The binder covers a patch of the target where loops carrying tryptophan and tyrosine side chains meet the ends of short helices, with a few charged residues around the rim. The target is a thiol-disulfide isomerase/thioredoxin from Bacteroidota, and the patch includes part of the WCGPC active-site motif typical of thioredoxins. The binder is a nanobody. Every structure and every effect on binding described here is inferred by computation, not observed.

Target sequence: MKKLILITFLLASILTNAQSSNDDYAKSSVLKIGDSFPIFNYLDKDGKSHESSEFKGKVILINFFATWCGPCMIEMPLLEKEIWEPYKSNNNFKLISFGRDHSLNEINNFIKLKNFNFEICPDKGKLIYNQFATQYIPRNYLVDKNGKIIYISVGYSDEDFKILKGKIKSLL

Starting nanobody: QVQLQESGGGLVQPGGSLRLSCAASGSSSIIYFMGWYRQPPGKQREWVATIYKPGRTYYADSVKGRFAISRDNAKNTVYLQMNDLKPEDTAVYYCNADYSDGHSWGQGTQVTVSS

A model of the two together, with the target as the first chain:
């Protein structure tokens, strides 16, 4: 009876923590699965202005990170190796990362330091991030060819990254 | 602004242990995650460990299995338990936090591992 009560307490604590984190993640998402991909302006690493409508008709992976975000530093090499490298020549695929609240100079210093080859852009003032979410990084938003958000990840886990890869493969 | 104060650094022999603390204060902002970075002598700051508000933890490969990050929500404090310390763990250790209206760094605490 005492061992069973202790096990129940530990399981309840685990379930309570998982429920609380799921609620926080849901509350932090402005855009949700099923929503349309938004139209926004952004600067590329050279400071040239673009509009997200340029991605129309593609499978789009939008990633949000920060240079001081530890889990982002685990994920971004995997984004390059396991997503960008296999799909970089596929005209139906777009990968773009935005540095939440990072200036153009901060992004260019980061690119020089890390030598990533996929597109990484500034988001000074969180002008783009705030359309997608209120908190937490890293974040991934996967958009199908019809412009609908079909998958969202918050934080990093091996399990979520495997799901993301499988969904990209199935859409391409 | 969230203010961060590290403590617990010091001199330790190889194979020894230290526990770092980082107390957060100065704001009612919700802290989404806290973490530890370190700057070895003559090198750039490198990531060590992160804990998210829900309790999920992440570690750099160089410290997995030796370091453990934890959080005491009642004290608004994050800990880094460092076991089996090696000379290459010598660095200034910095705490950081991400919260609703910004991010912050602590002042740093020195860890020296030498015989």
């Amino acid at each position: 009876m005492k061992k069973l009560i202790l096990i129940t307490f530990l399981l309840a604590s685990i379930l309570t923590n998982a429920q609380s984190s799921n609620d926080d993640y849901a509350k932090s998402s402005v855009l949700k699965i099923g929503d349309s991909f938004p139209i926004f302006n952004y600067l590329d690493k050279d400071g040239k202005s673009h509009e997200s409508s340029e991605f129309k008709g593609k499978v789009i992976l939008i990633n949000f990170f920060a240079t001081w975000c530890g889990p982002c530093m685990i994920e971004m090499p995997l984004l390059e190796k396991e997503i960008w490298e296999p799909y970089k020549s596929n005209n139906n695929f777009k990968l773009i990362s935005f540095g939440r609240d990072h200036s153009l100079n901060e992004i260019n210093n980061f690119i020089k330091l890390k030598n990533f080859n996929f597109e990484i852009c500034p988001d000074k003032g969180k002008l783009i991030y705030n359309q997608f979410a209120t908190q937490y990084i890293p974040r991934n938003y996967l958009v199908d060819k019809n412009g609908k958000i079909i998958y969202i990840s918050v934080g990093y886990s091996d399990e979520d990254f495997k799901i993301l890869k499988g969904k990209i493969k199935s859409l391409l | 602004q969230v203010q961060l104060q590290e403590s617990g650094g010091g001199l330790v022999q190889p194979g020894g242990s230290l526990r770092l603390s980082c107390a957060a204060s100065g704001s009612s902002s919700i802290i989404y995650f806290m973490g530890w970075y370190r700057q070895p002598p003559g090198k750039q700051r490198e990531w060590v460990a992160t804990i998210y508000k829900p309790g999920r933890t992440y570690y750099a490969d160089s410290v997995k299995g030796r370091f453990a990050i934890s959080r005491d929500n009642a004290k608004n404090t994050v800990y880094l338990q460092m076991n089996d310390l090696k000379p290459e763990d010598t660095a200034v250790y910095y705490c950081n936090a991400d919260y609703s209206d910004g991010h912050s760094w602590g002042q740093g605490t020195q860890v020296t591992v030498s015989s």

Residues are numbered sequentially along each chain, not by an antibody scheme. In the starting model, the nanobody's CDR1 lies against target Q135, Y136 and W68, its CDR2 stretches from target D24 to P71 and Y156, and its CDR3 meets target W68 and R100. Framework residues also touch the target. Each mutant carries one change to the nanobody and is compared with the current lead, the best design up to that point.

What does S100D do in CDR3? It is expected to help greatly. The serine only grazes target K126, whereas the aspartate hydrogen-bonds to target Q135, which loses its bond to binder Y32. A carboxylate is a good acceptor for a glutamine amide, and probably anchors this loop better than the short serine can. This mutant becomes the current lead.

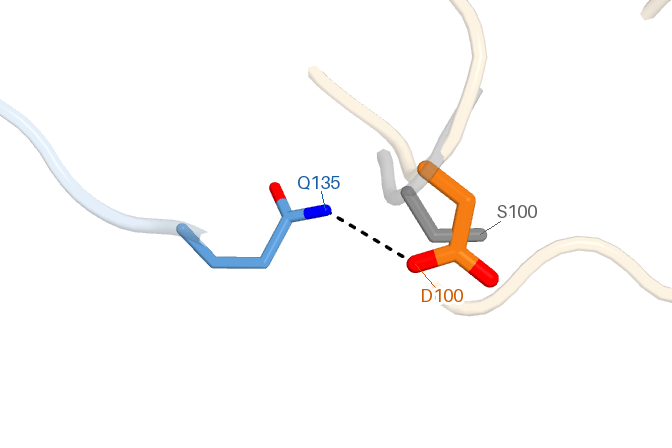
S100D beside target Q135, with the old side chain in gray, the new one in orange and target residues in blue. The close-ups each come from a single predicted structure, whose polar contacts are dashed; the discussion ignores those that don't recur across predictions.

How does Y52F fare in CDR2? The change is expected to hurt. Phenylalanine still rests against target P71 and Y136 and adds G155, but without a hydroxyl it gives up the hydrogen bond to the target's I137 backbone. Binder D100 also loses its bond to target Q135, so either loss could contribute. Tyrosine stays.

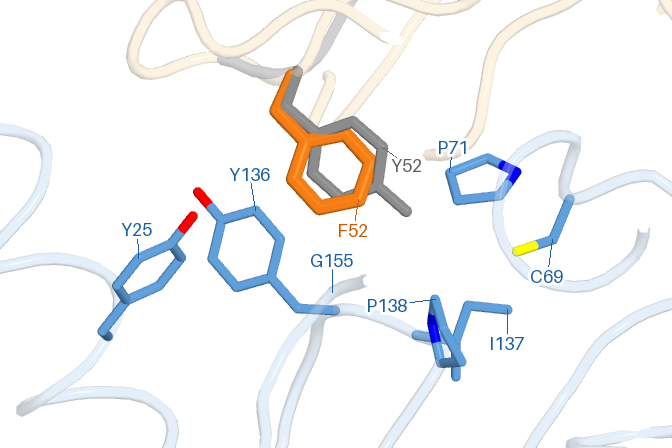
Y52F among target P71, Y136, I137 and G155.

What happens with Y32P in CDR1? Proline is expected to help, and this mutant takes over as the current lead. Like the tyrosine, it sits against target Q135 and Y136. Nearby contacts shuffle: binder D100 now also packs against target Q135, W47 gains target P71, and Y52 trades P71 for G155, while F33 loses target I137 and Y37 its bond to the G70 backbone. Proline may steady the loop, though the contacts single out no cause.

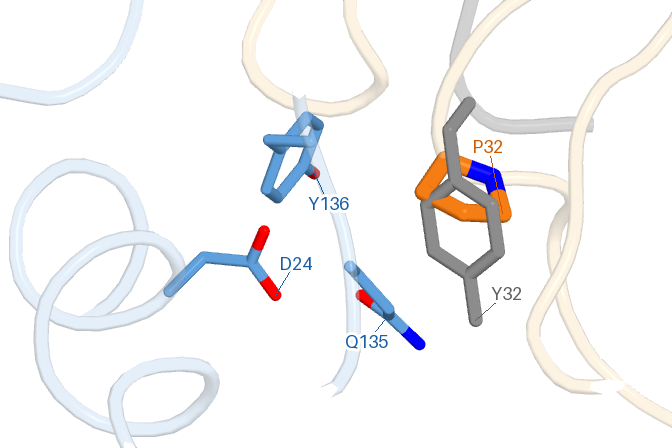
Y32P next to target Q135 and Y136.

And F33M, at the next position in CDR1? This change is expected to help. Phenylalanine touches target W68 and C69; methionine keeps W68 and exchanges C69 for Y136 and I137. A flexible, unbranched side chain plausibly fits between these hydrophobic residues better than a rigid ring. The current lead now carries S100D, Y32P and F33M.

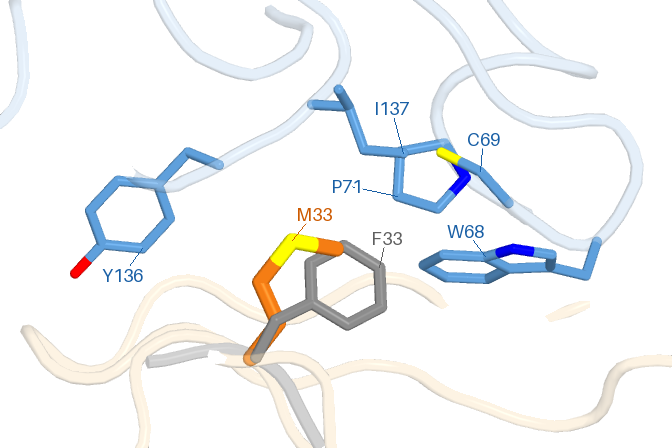
F33M with target W68, C69, Y136 and I137.

What comes of P54V in CDR2? Little difference is expected. Valine covers target D24 and Y25 as proline does, and also reaches S21. Both small nonpolar side chains seem adequate at this edge, and the added contact brings no clear return. The current lead keeps proline.

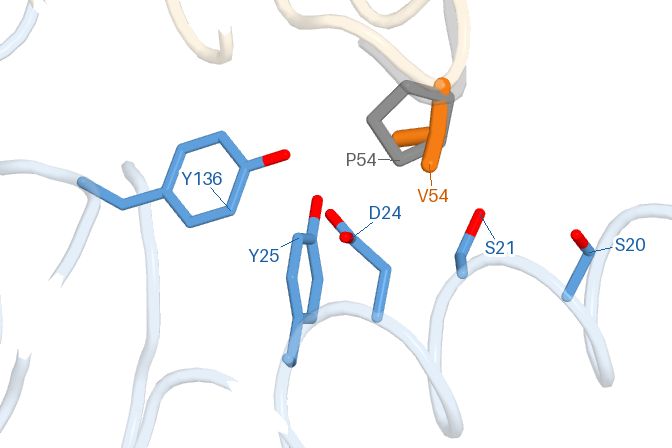
P54V near target S21, D24 and Y25.

How does H103M in CDR3 compare? It is expected to neither help nor hurt. Histidine and methionine both lean on target W68, which suggests that covering the tryptophan here does not require a ring. The change is not carried forward.

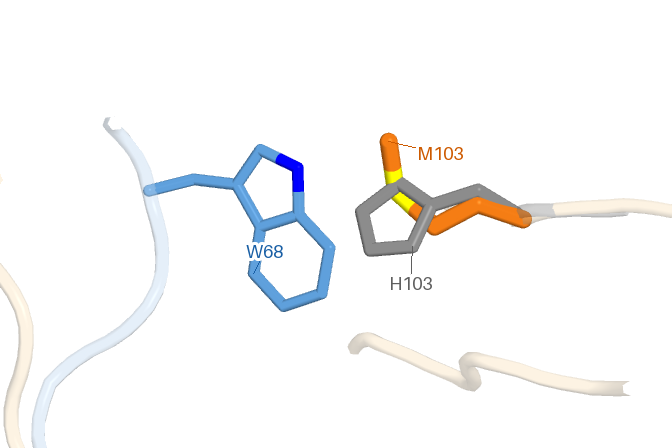
H103M alongside target W68.

What is the effect of Y52N in CDR2? Asparagine is expected to hurt badly. In the current lead, the tyrosine packs against target Y25, Y136 and G155 and bonds to the I137 backbone. Asparagine retains only the Y136 packing and hydrogen-bonds to Y25. Binder P54 also slips off target Y25, and R56 loses its bond to the target's V154 backbone. New hydrogen bonds elsewhere apparently cannot make up for the missing ring, and tyrosine stays.

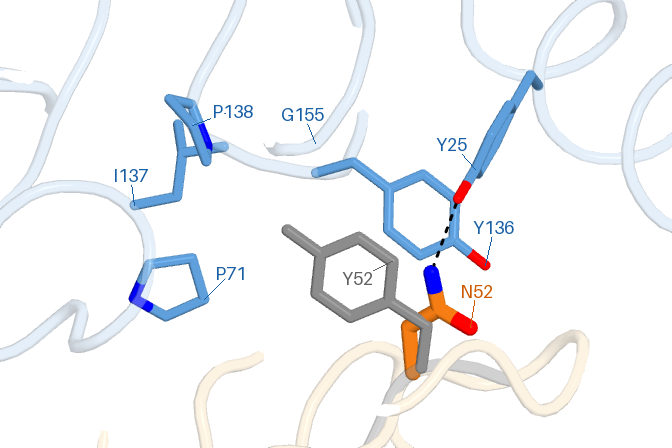
Y52N among target Y25, Y136, I137 and G155.

What about Y52I at the same position? This mutant is also expected to hurt a great deal. Isoleucine touches only target Y136, leaving Y25, G155 and the I137 backbone. Binder M33, W47 and P54 lose packing on target Y136, P71 and Y25 respectively. Being hydrophobic seems insufficient: a short, branched side chain probably cannot span the space a flat ring occupies. The change is dropped.

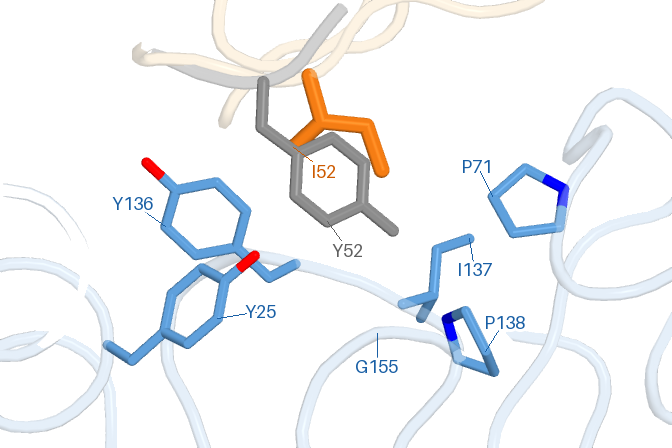
Y52I with target Y25, Y136, I137 and G155.

How does the design respond to D98P in CDR3? The change is expected to hurt severely and is discarded. Aspartate lies against target W68 and forms a salt bridge with target R100. The mutant cannot be placed on the target with confidence, so its contacts are unknown. Proline removes the charge and restricts the backbone, and either might matter.

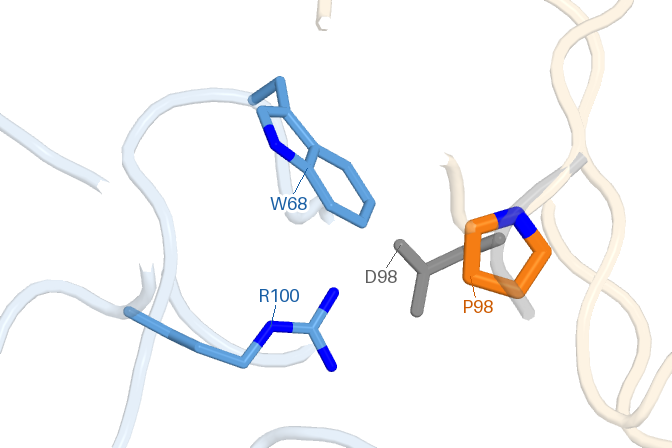
D98P laid onto the earlier design's pose, near target W68 and R100.

What does D100T do in CDR3? No real change is expected. Threonine keeps both the backbone hydrogen bond to target K126 and the bond to target Q135, though it packs less against the latter. A negative charge thus seems unnecessary if the side chain can still bond to the glutamine. Aspartate remains in the current lead.

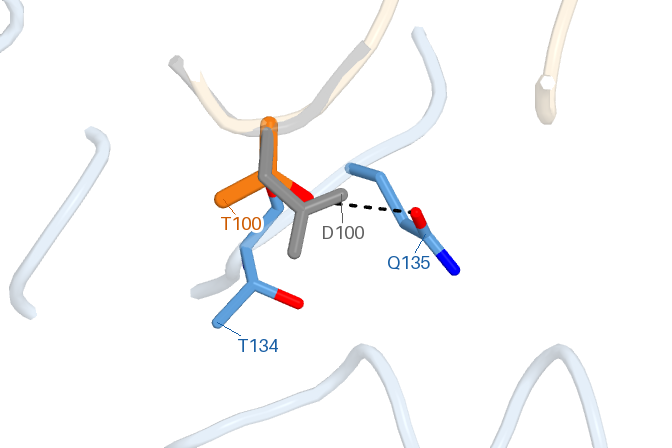
D100T beside target T134 and Q135.

How does Y52H fare in CDR2? Histidine is expected to leave binding about where it is. It loses the contacts with target G155 and the I137 backbone, but packs against both Y25 and Y136 and hydrogen-bonds to Y25. Asparagine makes a bond to Y25 too and does poorly, so a flat ring touching both target tyrosines is the likelier asset. The current lead is unchanged.

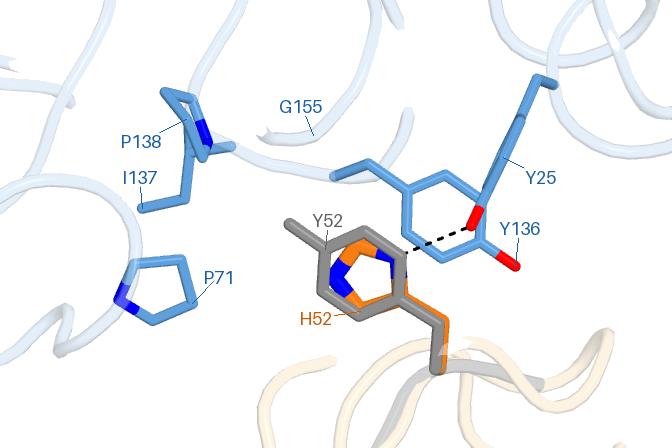
Y52H near target Y25, Y136, I137 and G155.

What follows from M33Y in CDR1? It is expected to hurt. Tyrosine keeps target W68 but loses the methionine's contacts with Y136 and I137. Phenylalanine also ranks below methionine here, which supports the idea that this space suits a pliable chain better than an aromatic ring. Methionine stays.

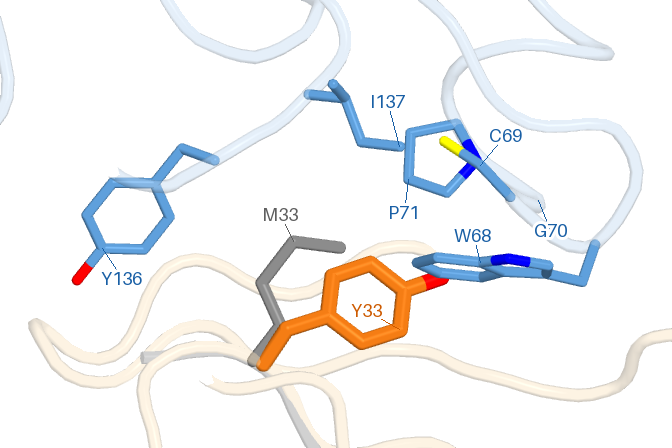
M33Y with target W68, Y136 and I137.

What happens with D98E in CDR3? The expectation is that it hurts sharply. Glutamate preserves the packing on target W68 and the salt bridge to target R100, so its own contacts do not explain the result. Binder D100, however, comes away from target Q135, losing both its bond and its packing. The extra methylene may displace the loop. Aspartate is retained.

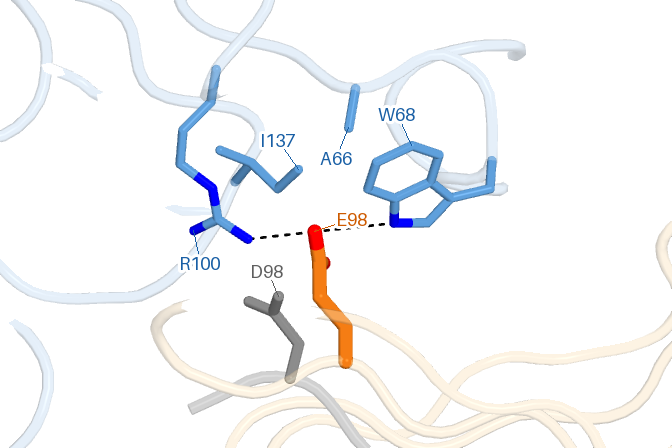
D98E near target W68 and R100.

How does Y52F behave in a CDR2 now accompanied by P32 and M33? This time the expected effect is roughly neutral. Phenylalanine again lacks the bond to the target's I137 backbone, but it keeps the packing on Y25, Y136 and G155. Binder D100 holds on to target Q135, and R56 gains a salt bridge to target D160. The hydroxyl's value appears to depend on the surrounding design. The current lead keeps tyrosine.

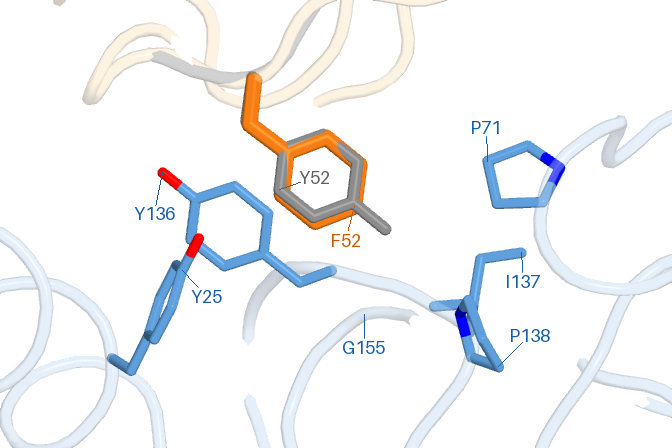
Y52F among target Y25, Y136, I137 and G155.

What does D98R bring to CDR3? Arginine is expected to hurt and is not kept. It still touches target W68 but cannot pair with the like-charged target R100. Binder Y37 loses its packing on W68, and binder D100 abandons target Q135 while gaining a salt bridge to target K126. Since reversing the charge costs less than glutamate does, charge alone cannot explain this position; aspartate's size and the resulting loop shape probably count too.

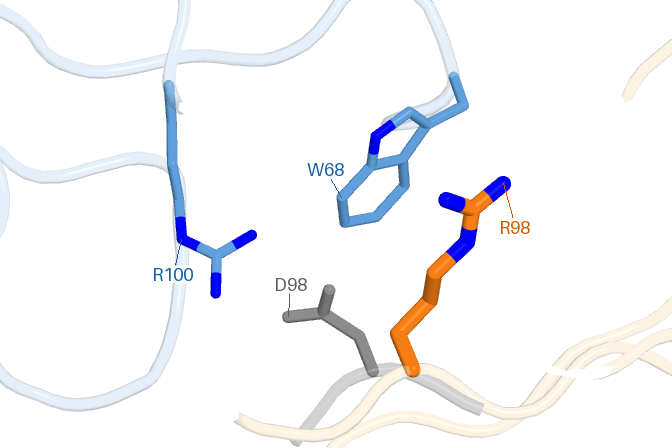
D98R beside target W68 and R100.

How does K53F in CDR2 turn out? This mutant is expected to hurt. Lysine's salt bridge with target D24 gives way to simple packing, and a nonpolar ring is a poor partner for a carboxylate. Binder Y52 and P54 also lose target Y25, and D100 its bond to target Q135, so the cost may extend beyond the ion pair. Lysine stays.

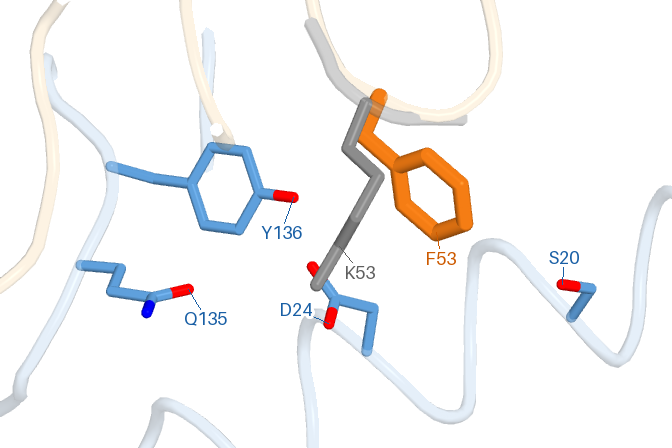
K53F near target D24, Q135 and Y136.

What is the effect of R56H in CDR2? The expected outcome is a near tie. Arginine hydrogen-bonds to the target's V154 backbone, while histidine instead bonds to and rests against target Y25. One set of contacts seems to stand in for the other, and the current lead keeps arginine.

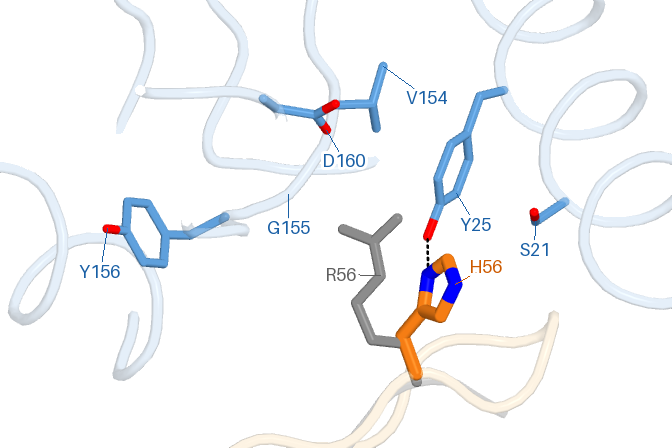
R56H with target Y25 and V154.

What comes of Y58V in CDR2? It is expected to make little difference and is not adopted. Valine keeps target P71 but gives up both the packing on target Y156 and the bond to its backbone, and binder Y52 loses target Y25. A new salt bridge from binder R56 to target D160 may compensate, or the Y156 contacts may simply contribute little.

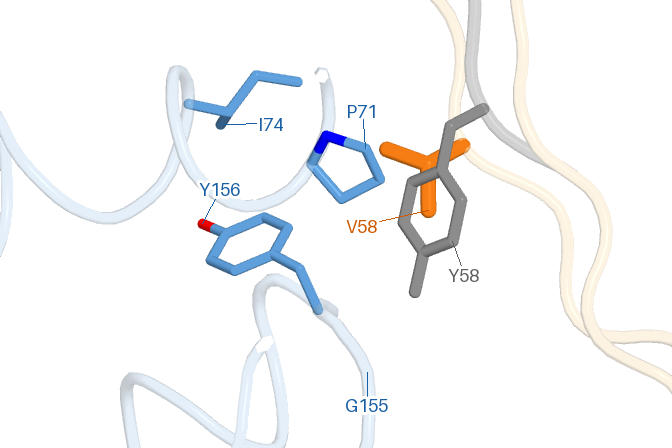
Y58V near target P71 and Y156.

The best design overall combines S100D, Y32P and F33M. It is predicted to bind far better than the starting nanobody, and its interface is modelled with confidence.

Final nanobody: QVQLQESGGGLVQPGGSLRLSCAASGSSSIIPMMGWYRQPPGKQREWVATIYKPGRTYYADSVKGRFAISRDNAKNTVYLQMNDLKPEDTAVYYCNADYDDGHSWGQGTQVTVSS

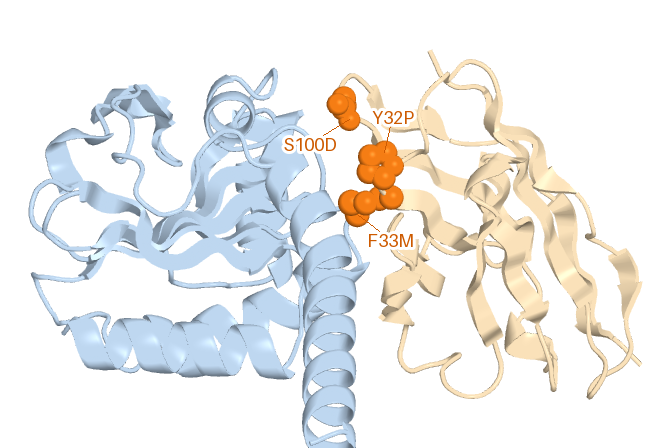
The final complex, with the target in pale blue, the binder in pale orange and the side chains that differ from the start as orange spheres.

The predictions favor a binder that covers target W68 and Y136 and secures the polar residues around them. In CDR1, that means proline at 32 and flexible methionine, in preference to an aromatic ring, at 33. In CDR2, they favor a flat ring at 52 touching target Y25 and Y136, with tyrosine the safest choice, and lysine at 53 opposite target D24. In CDR3, they favor aspartate at 98 against target R100, and aspartate or threonine at 100 to bond with target Q135, a bond missing from several of the poorer mutants.

Binder positions 54, 56, 58 and 103 each tolerate the one alternative tried. Framework Y37 and W47, along with T50 in CDR2, cover the target's W68 to I74 stretch but are untested. The changes predicted to weaken binding, and so to avoid, are asparagine or isoleucine at 52, tyrosine at 33, phenylalanine at 53, and proline, arginine or even the closely related glutamate at 98.